Scientist: The target is a SpoIIAA-like protein from Jannaschia rubra. Its site is a mostly helical surface, with acidic side chains beside a patch of leucines and methionine. The binder is a nanobody, numbered sequentially along its chain.

Target sequence: MYEKLDAPENVWAIRLSGDLDRADIDAIYADLDGLLKSQRSIGAVVDFEGFNDASRDAVAADIRHELGLLGNLMQFRRLAVLTDKTWLGYIFERLDPIVPTLDIRIFPFGSAPEAIDWAADI

Starting nanobody: EVQLVESGGGLVQAGESLRLSCAASGSTFSISSAGWYRQPPGKQREGVAAILRSGTTLYAESVKGRFAISKANAKNTVYLQMNSLRPEDTAVYYCKVIIDGTEYWGQGTQVTVSS

In silico complex, binder last:
């Protein structure tokens, strides 16, 4: 299940829970594309609370790679990831070192409003 | 096993054009998204262009209007068309491709632009 969180217009804020189908995946990237067309400087929030899709590591890696392509091509300043430390922290800590202006911060589950406020302050 | 073959680099004069290619083989899956990066002499690697999963293209400000990224799904290949080359475009150029959620990097190709 994909959910777009209420956030300022410069923040791509999403929550992934349960399983994702093809329509969820298409909506995730359509929303990102819409933001990129309207904004030059962005923050991002990805909330994994309750995400248990069998392909979850591949989905997280795909999101990480897509965000990594933004690099210095946009003013991509802050990425908040809501996760426990076990499986997602390792994936996002390896975002491409060619994005030296990007701050990445791990937040505990339930902290989405704080994460969104942090990602928006750019 | 996925293999990337980068080609199209070399020595050119300022104002000339080059087309870089990055062809993927060894996978039944297509490239979903890709980017080109470069490392100028004595500097850190920097992003040059990207083509996202949606087909949206992004460019570094220094190359907008001169460079164009494209993807040919039938050939599983990503291109970088580089026009109006300048000496400051001199760098090793790397492709990065995403195939089935996995990131792959090319080995790099040298582009040298002399004045």
């Amino acid at each position: 299940m994909y959910e777009k969180l209420d956030a300022p217009e410069n923040v791509w804020a999403i929550r992934l829970s349960g399983d994702l189908d093809r329509a969820d995946i298409d909506a995730i990237y359509a929303d990102l594309d819409g933001l990129l067309k309207s904004q030059r400087s962005i923050g991002a929030v990805v909330d994994f609370e309750g995400f248990n899709d069998a392909s979850r590591d591949a989905v997280a890696a795909d999101i990480r790679h897509e965000l990594g392509l933004l690099g210095n091509l946009m003013q991509f300043r802050r990425l908040a990831v809501l996760t426990d430390k076990t499986w997602l922290g390792y994936i996002f800590e390896r975002l491409d070192p060619i994005v030296p202006t990007l701050d990445i911060r791990i937040f505990p589950f339930g902290s989405a409003p704080e994460a969104i406020d942090w990602a928006a302050d750019i | 096993e996925v293999q990337l073959v980068e080609s199209g680099g070399g020595l050119v004069q300022a104002g000339e054009s080059l087309r870089l290619s990055c062809a993927a083989s060894g996978s039944t899956f297509s490239i979903s998204s890709a980017g080109w990066y470069r490392q100028p002499p004595g500097k850190q690697r920097e992003g040059v262009a990207a083509i996202l999963r949606s087909g949206t293209t992004l460019y570094a400000e220094s190359v907008k209007g001169r460079f164009a990224i494209s993807k040919a799904n039938a050939k599983n290949t990503v291109y970088l068309q580089m026009n109006s080359l300048r000496p400051e475009d001199t760098a090793v150029y790397y492709c990065k491709v995403i195939i089935d959620g996995t990131e792959y990097w090319g080995q790099g190709t040298q582009v040298t632009v002399s004045s």

Colleague: Every structure and binding effect here comes from computational prediction, and none is measured. Each variant is compared with the reference, the best design up to that point.

Scientist: What happens with leucine 52 to phenylalanine and serine 54 to asparagine in the nanobody's CDR2, plus glycine 101 to alanine in CDR3?

Colleague: Predicted affinity falls sharply. In the reference, Leu52 rests against target Glu66 and Leu69, Ser54 hydrogen-bonds to target Asp33, and Gly101 makes a backbone hydrogen bond with target His65. The variant has no reliable placement, so I cannot tell which contact gives way.

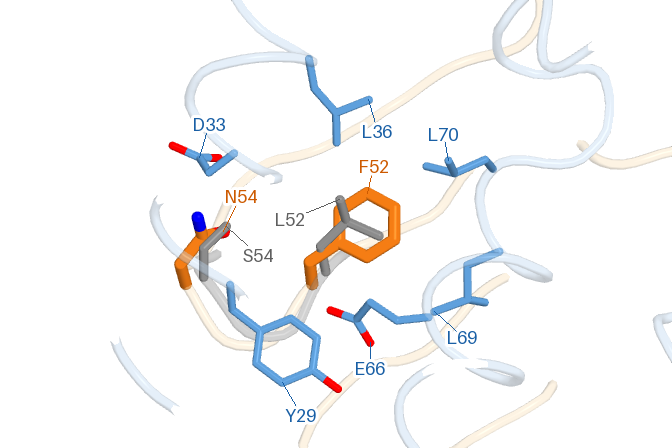
Leucine 52 to phenylalanine and serine 54 to asparagine on the reference pose near target Asp33 and Leu69, with old side chains gray, new ones orange and target residues blue. Throughout, dashed lines are the polar contacts of just the one model drawn; the text counts only contacts that most of the models share.

Scientist: And serine 33 to proline in CDR1, with isoleucine 51 to glycine and serine 54 to proline?

Colleague: This is predicted to bind far more weakly, with no dependable pose. Ser33 and Ser54 normally hydrogen-bond to target Glu66 and Asp33. Proline lacks their hydroxyl, and both proline and glycine may alter the loops' shapes.

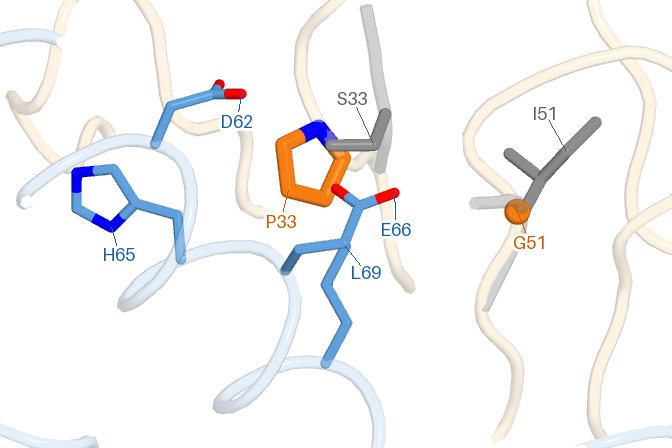
Serine 33 to proline and isoleucine 51 to glycine, overlaid near target Glu66 and Leu69.

Scientist: How about arginine 53 to serine, leucine 58 to alanine and glutamate 103 to serine?

Colleague: Predicted affinity is much lower, and the placement is uncertain. The shorter side chains probably give up Arg53's salt bridge to target Asp62, Leu58's packing against target Leu73 and Met74, and Glu103's hydrogen bond to target His65.

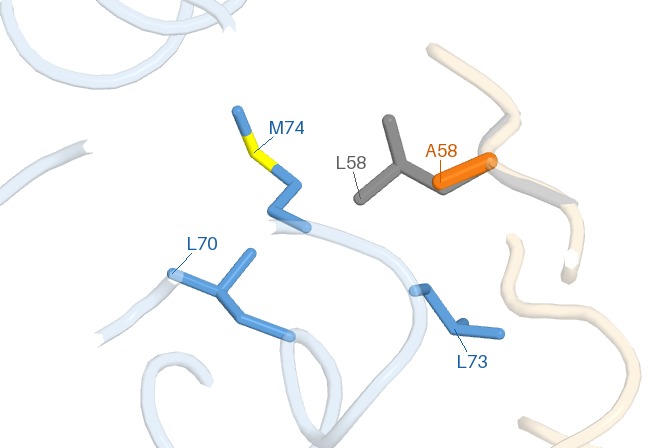
Leucine 58 to alanine, overlaid near target Leu70, Leu73 and Met74.

Scientist: Alanine 50 to proline, serine 54 to arginine and tyrosine 59 to tryptophan, all in CDR2?

Colleague: Together they are predicted to be very harmful. Ala50 sits against target Leu69, while Tyr59 only grazes target Leu73. Arginine could in principle pair with target Asp33, but no convincing pose emerges; added bulk or a strained backbone may interfere.

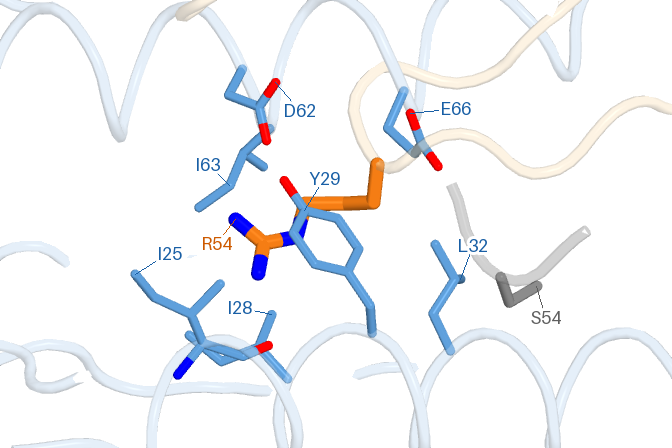
Serine 54 to arginine, overlaid near target Tyr29, Asp62 and Glu66.

Scientist: What about glycine 35 to lysine, alanine 50 to tyrosine and leucine 52 to phenylalanine?

Colleague: They are predicted to weaken binding greatly. All three positions lie by target Leu69, so enlarging them together may overcrowd it, though the variant's pose is too uncertain to show that.

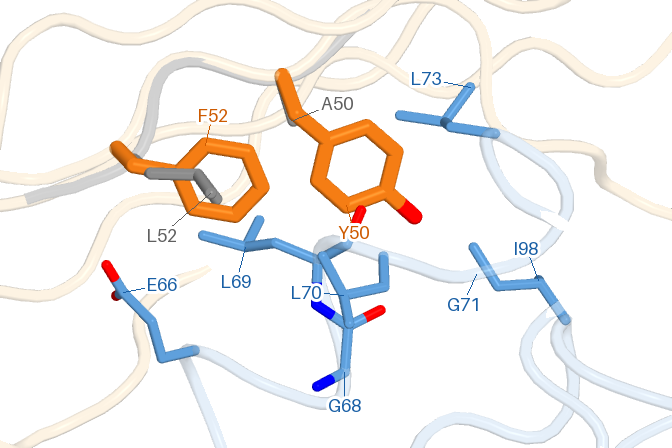
Leucine 52 to phenylalanine and alanine 50 to tyrosine, overlaid near target Leu69 and Leu70.

Scientist: And serine 32 to glutamine, tyrosine 59 to glutamine and glycine 101 to histidine?

Colleague: Predicted affinity rises sharply, and this becomes the reference. His101 keeps the backbone bond with target His65, adds packing against target Ala58 and Asp62, and hydrogen-bonds to that aspartate. Gln32 just brushes target Asp62, and Gln59 remains marginal at target Leu73. Histidine's polar ring looks the likeliest contributor, but the swaps are not separated.

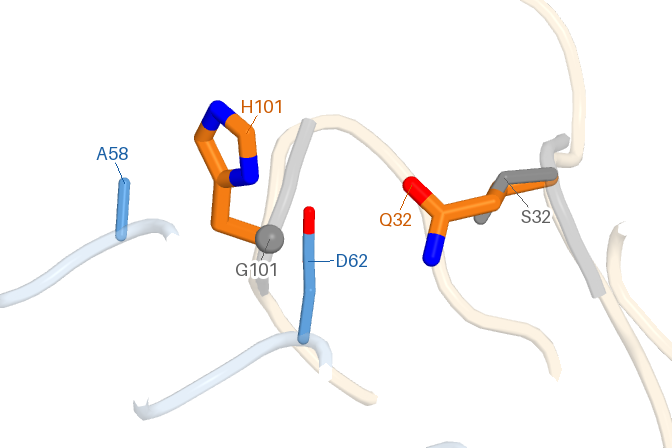
Glycine 101 to histidine and serine 32 to glutamine, with target Ala58 and Asp62.

Scientist: From there, serine 33 to glycine, leucine 58 to phenylalanine and isoleucine 98 to lysine?

Colleague: The variant is predicted to bind much more weakly and has no clear pose. The binder's Ile98, in CDR3, lies against target His65, where lysine would introduce a charge. Phenylalanine may also fit target Leu73 and Met74 less well than leucine does.

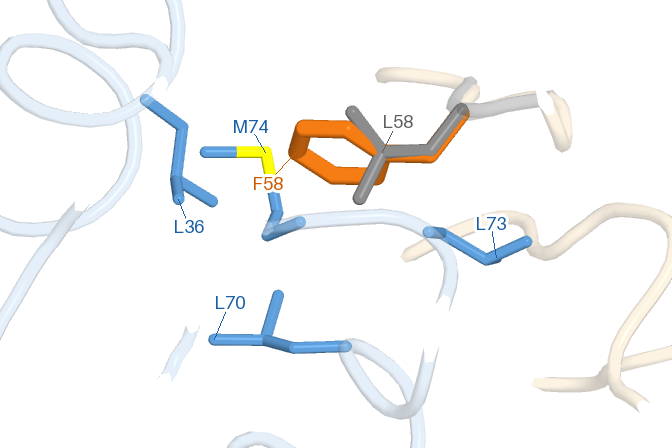
Leucine 58 to phenylalanine, overlaid near target Leu73 and Met74.

Scientist: What do glutamine 32 to tyrosine, leucine 52 to glutamine and serine 54 to threonine do?

Colleague: Predicted affinity falls steeply, and the nanobody docks differently. Tyr32 hydrogen-bonds to target Asp103, Gln52 bonds to the backbone of target Pro97, and Thr54 skims target Ile104. These contacts apparently cannot replace the original ones, including Leu52's hydrophobic fit against target Leu69 and Leu70.

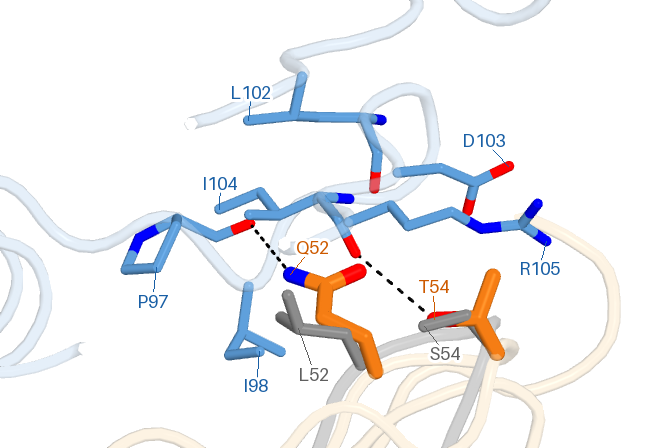
Leucine 52 to glutamine and serine 54 to threonine near target Pro97 and Ile104, with the old binder laid onto the new pose.

Scientist: Alanine 34 to methionine, arginine 53 to histidine and histidine 101 to phenylalanine?

Colleague: That set is predicted to be very harmful, leaving no trustworthy pose. Ala34 hardly reaches target Leu69, but Arg53 and His101 both engage target Asp62. A mostly neutral histidine at 53 and a nonpolar ring at 101 probably serve that carboxylate poorly.

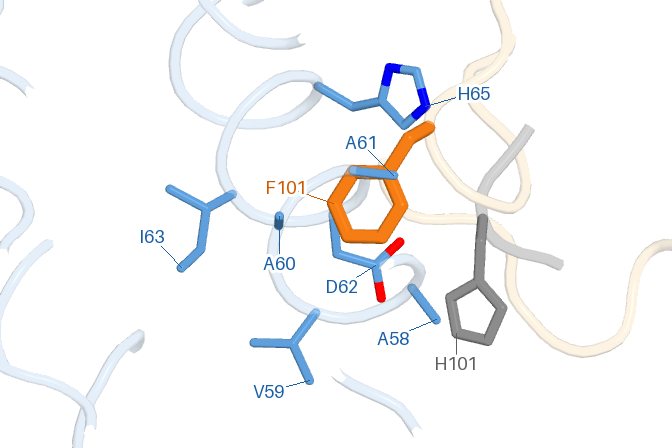
Histidine 101 to phenylalanine, overlaid near target Ala58, Asp62 and His65.

Scientist: How do leucine 52 to methionine, arginine 53 to leucine and isoleucine 98 to glycine fare?

Colleague: Predicted affinity is far lower, with the docking unresolved. Methionine stays hydrophobic, but leucine cannot form the salt bridge to target Asp62, and glycine has no side chain to lay against target His65. Either loss could matter.

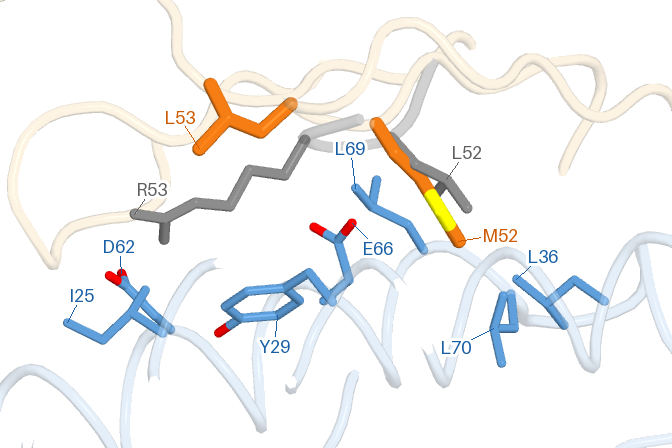
Arginine 53 to leucine and leucine 52 to methionine, overlaid near target Tyr29, Asp62 and Leu69.

Scientist: And serine 33 to isoleucine, serine 54 to tyrosine and isoleucine 98 to histidine?

Colleague: These are predicted to weaken binding severely. Ser33 lightly touches target Glu66 and Leu69, and Ser54 bonds to target Asp33. Bulky replacements may not fit there, but without a credible pose the cause stays open.

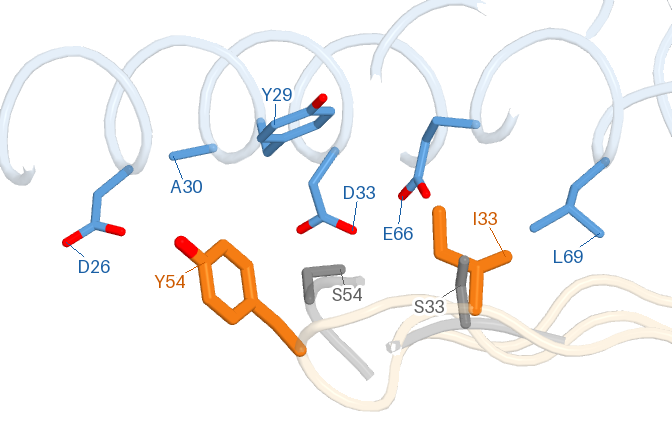
Serine 54 to tyrosine and serine 33 to isoleucine, overlaid near target Asp33 and Glu66.

Scientist: What about isoleucine 51 to valine, glutamine 59 to aspartate and glutamate 103 to glutamine?

Colleague: They are predicted to be harmless, with affinity about level, so the reference stays. Positions 51 and 59 remain at the fringe of target Leu69 and Leu73. Gln103 removes a negative charge near target Asp96 and rests on target His65, while the binder's Ile98 gains contact with target Leu69, all without evident net benefit.

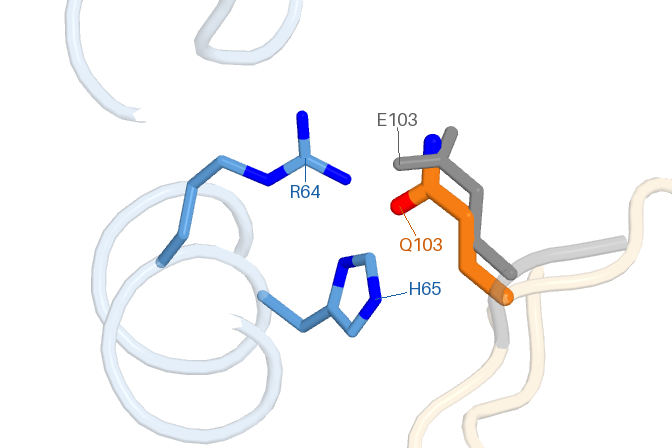
Glutamate 103 to glutamine, with target Arg64 and His65.

Scientist: Serine 54 to threonine, threonine 56 to arginine and leucine 58 to arginine?

Colleague: Predicted affinity falls a long way, and no pose is secure. Ser54 and Thr56 both hydrogen-bond to target Asp33. Arginine may be too long to replace Thr56, and at 58 it would bring charge to the hydrophobic patch.

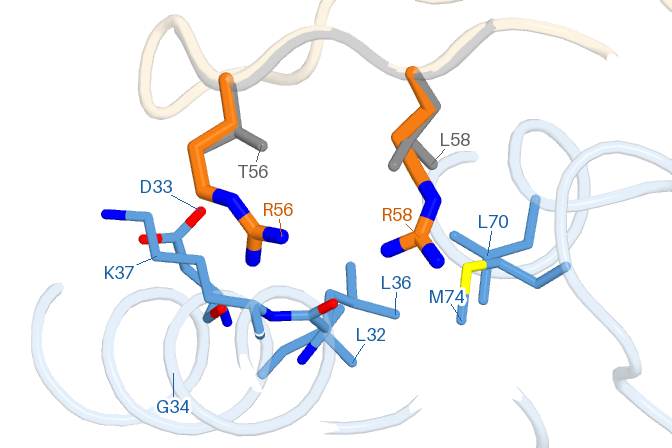
Leucine 58 to arginine and threonine 56 to arginine, overlaid near target Asp33, Lys37 and Met74.

Scientist: What comes of leucine 52 to threonine, histidine 101 to serine and glutamate 103 to threonine?

Colleague: The nanobody is predicted to bind far more weakly and cannot be placed reliably. Smaller residues probably lose Leu52's reach to target Leu69 and Leu70 and His101's to target Ala58 and Asp62, outweighing any relief of repulsion near target Asp96.

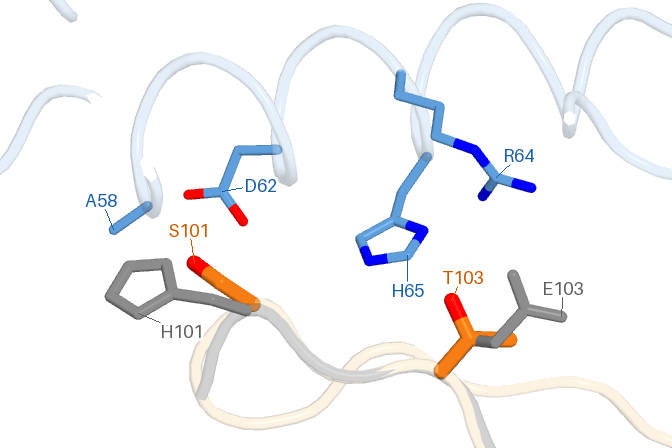
Histidine 101 to serine and glutamate 103 to threonine, overlaid near target Asp62, Arg64 and His65.

Scientist: And serine 33 to glycine, glycine 35 to lysine and serine 54 to tyrosine?

Colleague: Predicted affinity is much lower despite new contacts. Lys35 hydrogen-bonds to the target backbone at Gly68, Leu69 and Gly71, and Tyr54 leaves target Asp33 for Arg22, Ile25 and Tyr29. Meanwhile, framework Gly47 loses its backbone bond with target Asn72, and Leu52 and Arg53 lose their packing against target Glu66 and Tyr29. The larger residues may push the existing interface out of register.

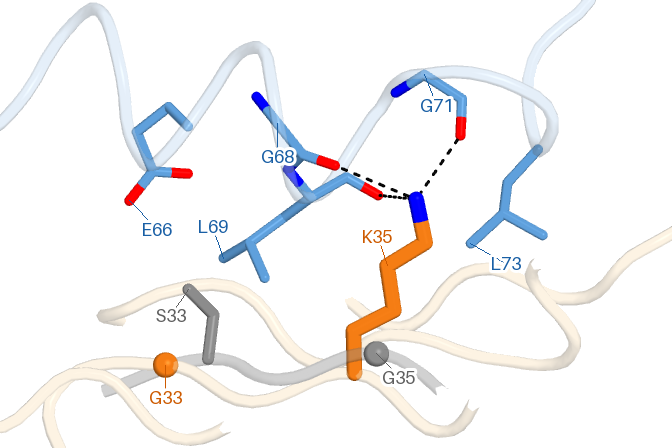
Glycine 35 to lysine and serine 33 to glycine, with target Gly68, Leu69 and Gly71.

Scientist: Leucine 52 to lysine, isoleucine 98 to glutamine and histidine 101 to leucine?

Colleague: The combination is predicted to be very harmful, and its pose is undetermined. The chemistry looks mismatched: lysine puts charge beside target Leu69 and Leu70, while leucine's side chain cannot hydrogen-bond to target Asp62.

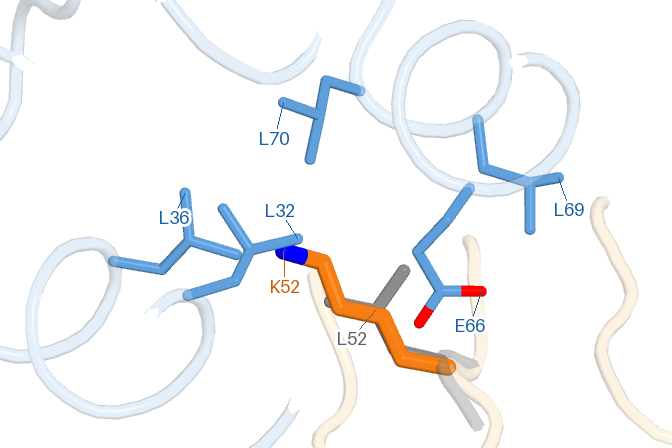
Leucine 52 to lysine, overlaid near target Glu66, Leu69 and Leu70.

Scientist: How about serine 33 to glycine, serine 54 to glutamine and isoleucine 98 to valine?

Colleague: This variant is predicted to bind more tightly and becomes the reference. Gln54 trades the hydrogen bond to target Asp33 for packing against both that residue and target Tyr29. Val98 still meets target His65, Gly33 grazes target Leu69, and Leu58 gains target Leu70. Trimming two side chains may let the surfaces settle together, though no single swap can be credited.

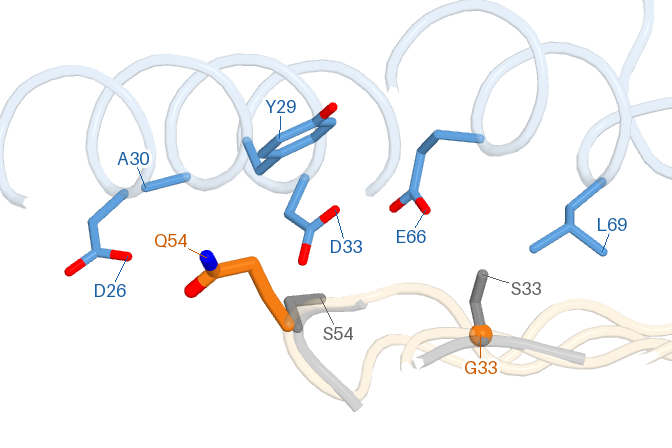
Serine 54 to glutamine and serine 33 to glycine, with target Tyr29, Asp33 and Leu69.

Scientist: Then glycine 33 to arginine, arginine 53 to glycine and glutamate 103 to leucine?

Colleague: Predicted affinity falls heavily, with no settled pose. In this reference, Arg53 and Glu103 form salt bridges with target Asp62 and Arg64. The swaps remove both partners, and arginine at 33 may crowd target Leu69.

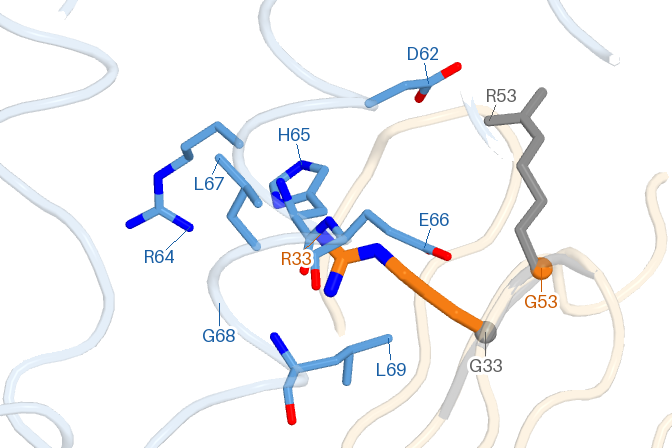
Glycine 33 to arginine and arginine 53 to glycine, overlaid near target Asp62, Glu66 and Leu69.

Scientist: And glutamine 32 to serine, glutamine 54 to serine and histidine 101 to tyrosine?

Colleague: They are predicted to weaken binding greatly. Ser32 makes no steady contact, and Ser54 regains its bond to target Asp33 but loses target Tyr29. Tyr101 keeps histidine's packing and backbone bond, yet lacks the hydrogen bond to target Asp62. Since an earlier reference carries Ser54, I suspect that missing bond, although it is not tested alone.

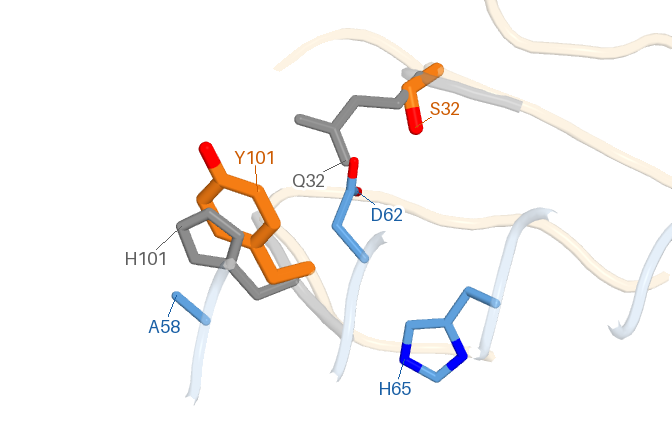
Histidine 101 to tyrosine and glutamine 32 to serine, with target Ala58, Asp62 and His65.

Scientist: Which design comes out best overall?

Colleague: The one carrying Gln32, Gly33, Gln54, Gln59, Val98 and His101. Its predicted affinity is far higher than the starting nanobody's, and its interface is modelled with confidence.

Final nanobody: EVQLVESGGGLVQAGESLRLSCAASGSTFSIQGAGWYRQPPGKQREGVAAILRQGTTLQAESVKGRFAISKANAKNTVYLQMNSLRPEDTAVYYCKVVIDHTEYWGQGTQVTVSS

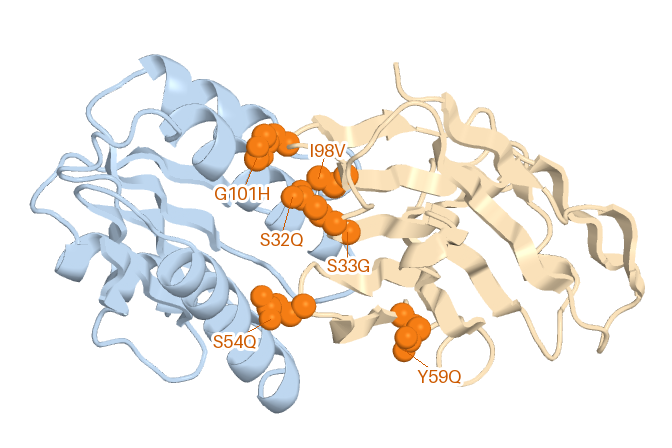
The final complex, with the target pale blue, the binder pale orange and side chains that differ from the start as orange spheres.

Scientist: So what does this target want from a binder?

Colleague: The predictions favor a compact hydrophobic center, with the binder's Ala50, Leu52 and Leu58 covering target Leu69, Leu70, Leu73 and Met74, and small residues at binder positions 33 and 35. Around it, they favor a positive Arg53 and a hydrogen-bonding His101 at target Asp62, polar Gln54 and Thr56 at target Asp33, and a modest aliphatic residue at 98 against target His65. In the final model, Lys96 and Glu103 also pair with target Asp96 and Arg64, while framework Tyr37 and Arg45 lie against target Ile98.

Peripheral binder positions 51 and 59 appear to tolerate some change. Because swaps always come in groups, each positional preference is an inference, but the predictions argue against prolines in these loops, charge or aromatic bulk against the leucine patch, and removing the polar partners of target Asp62.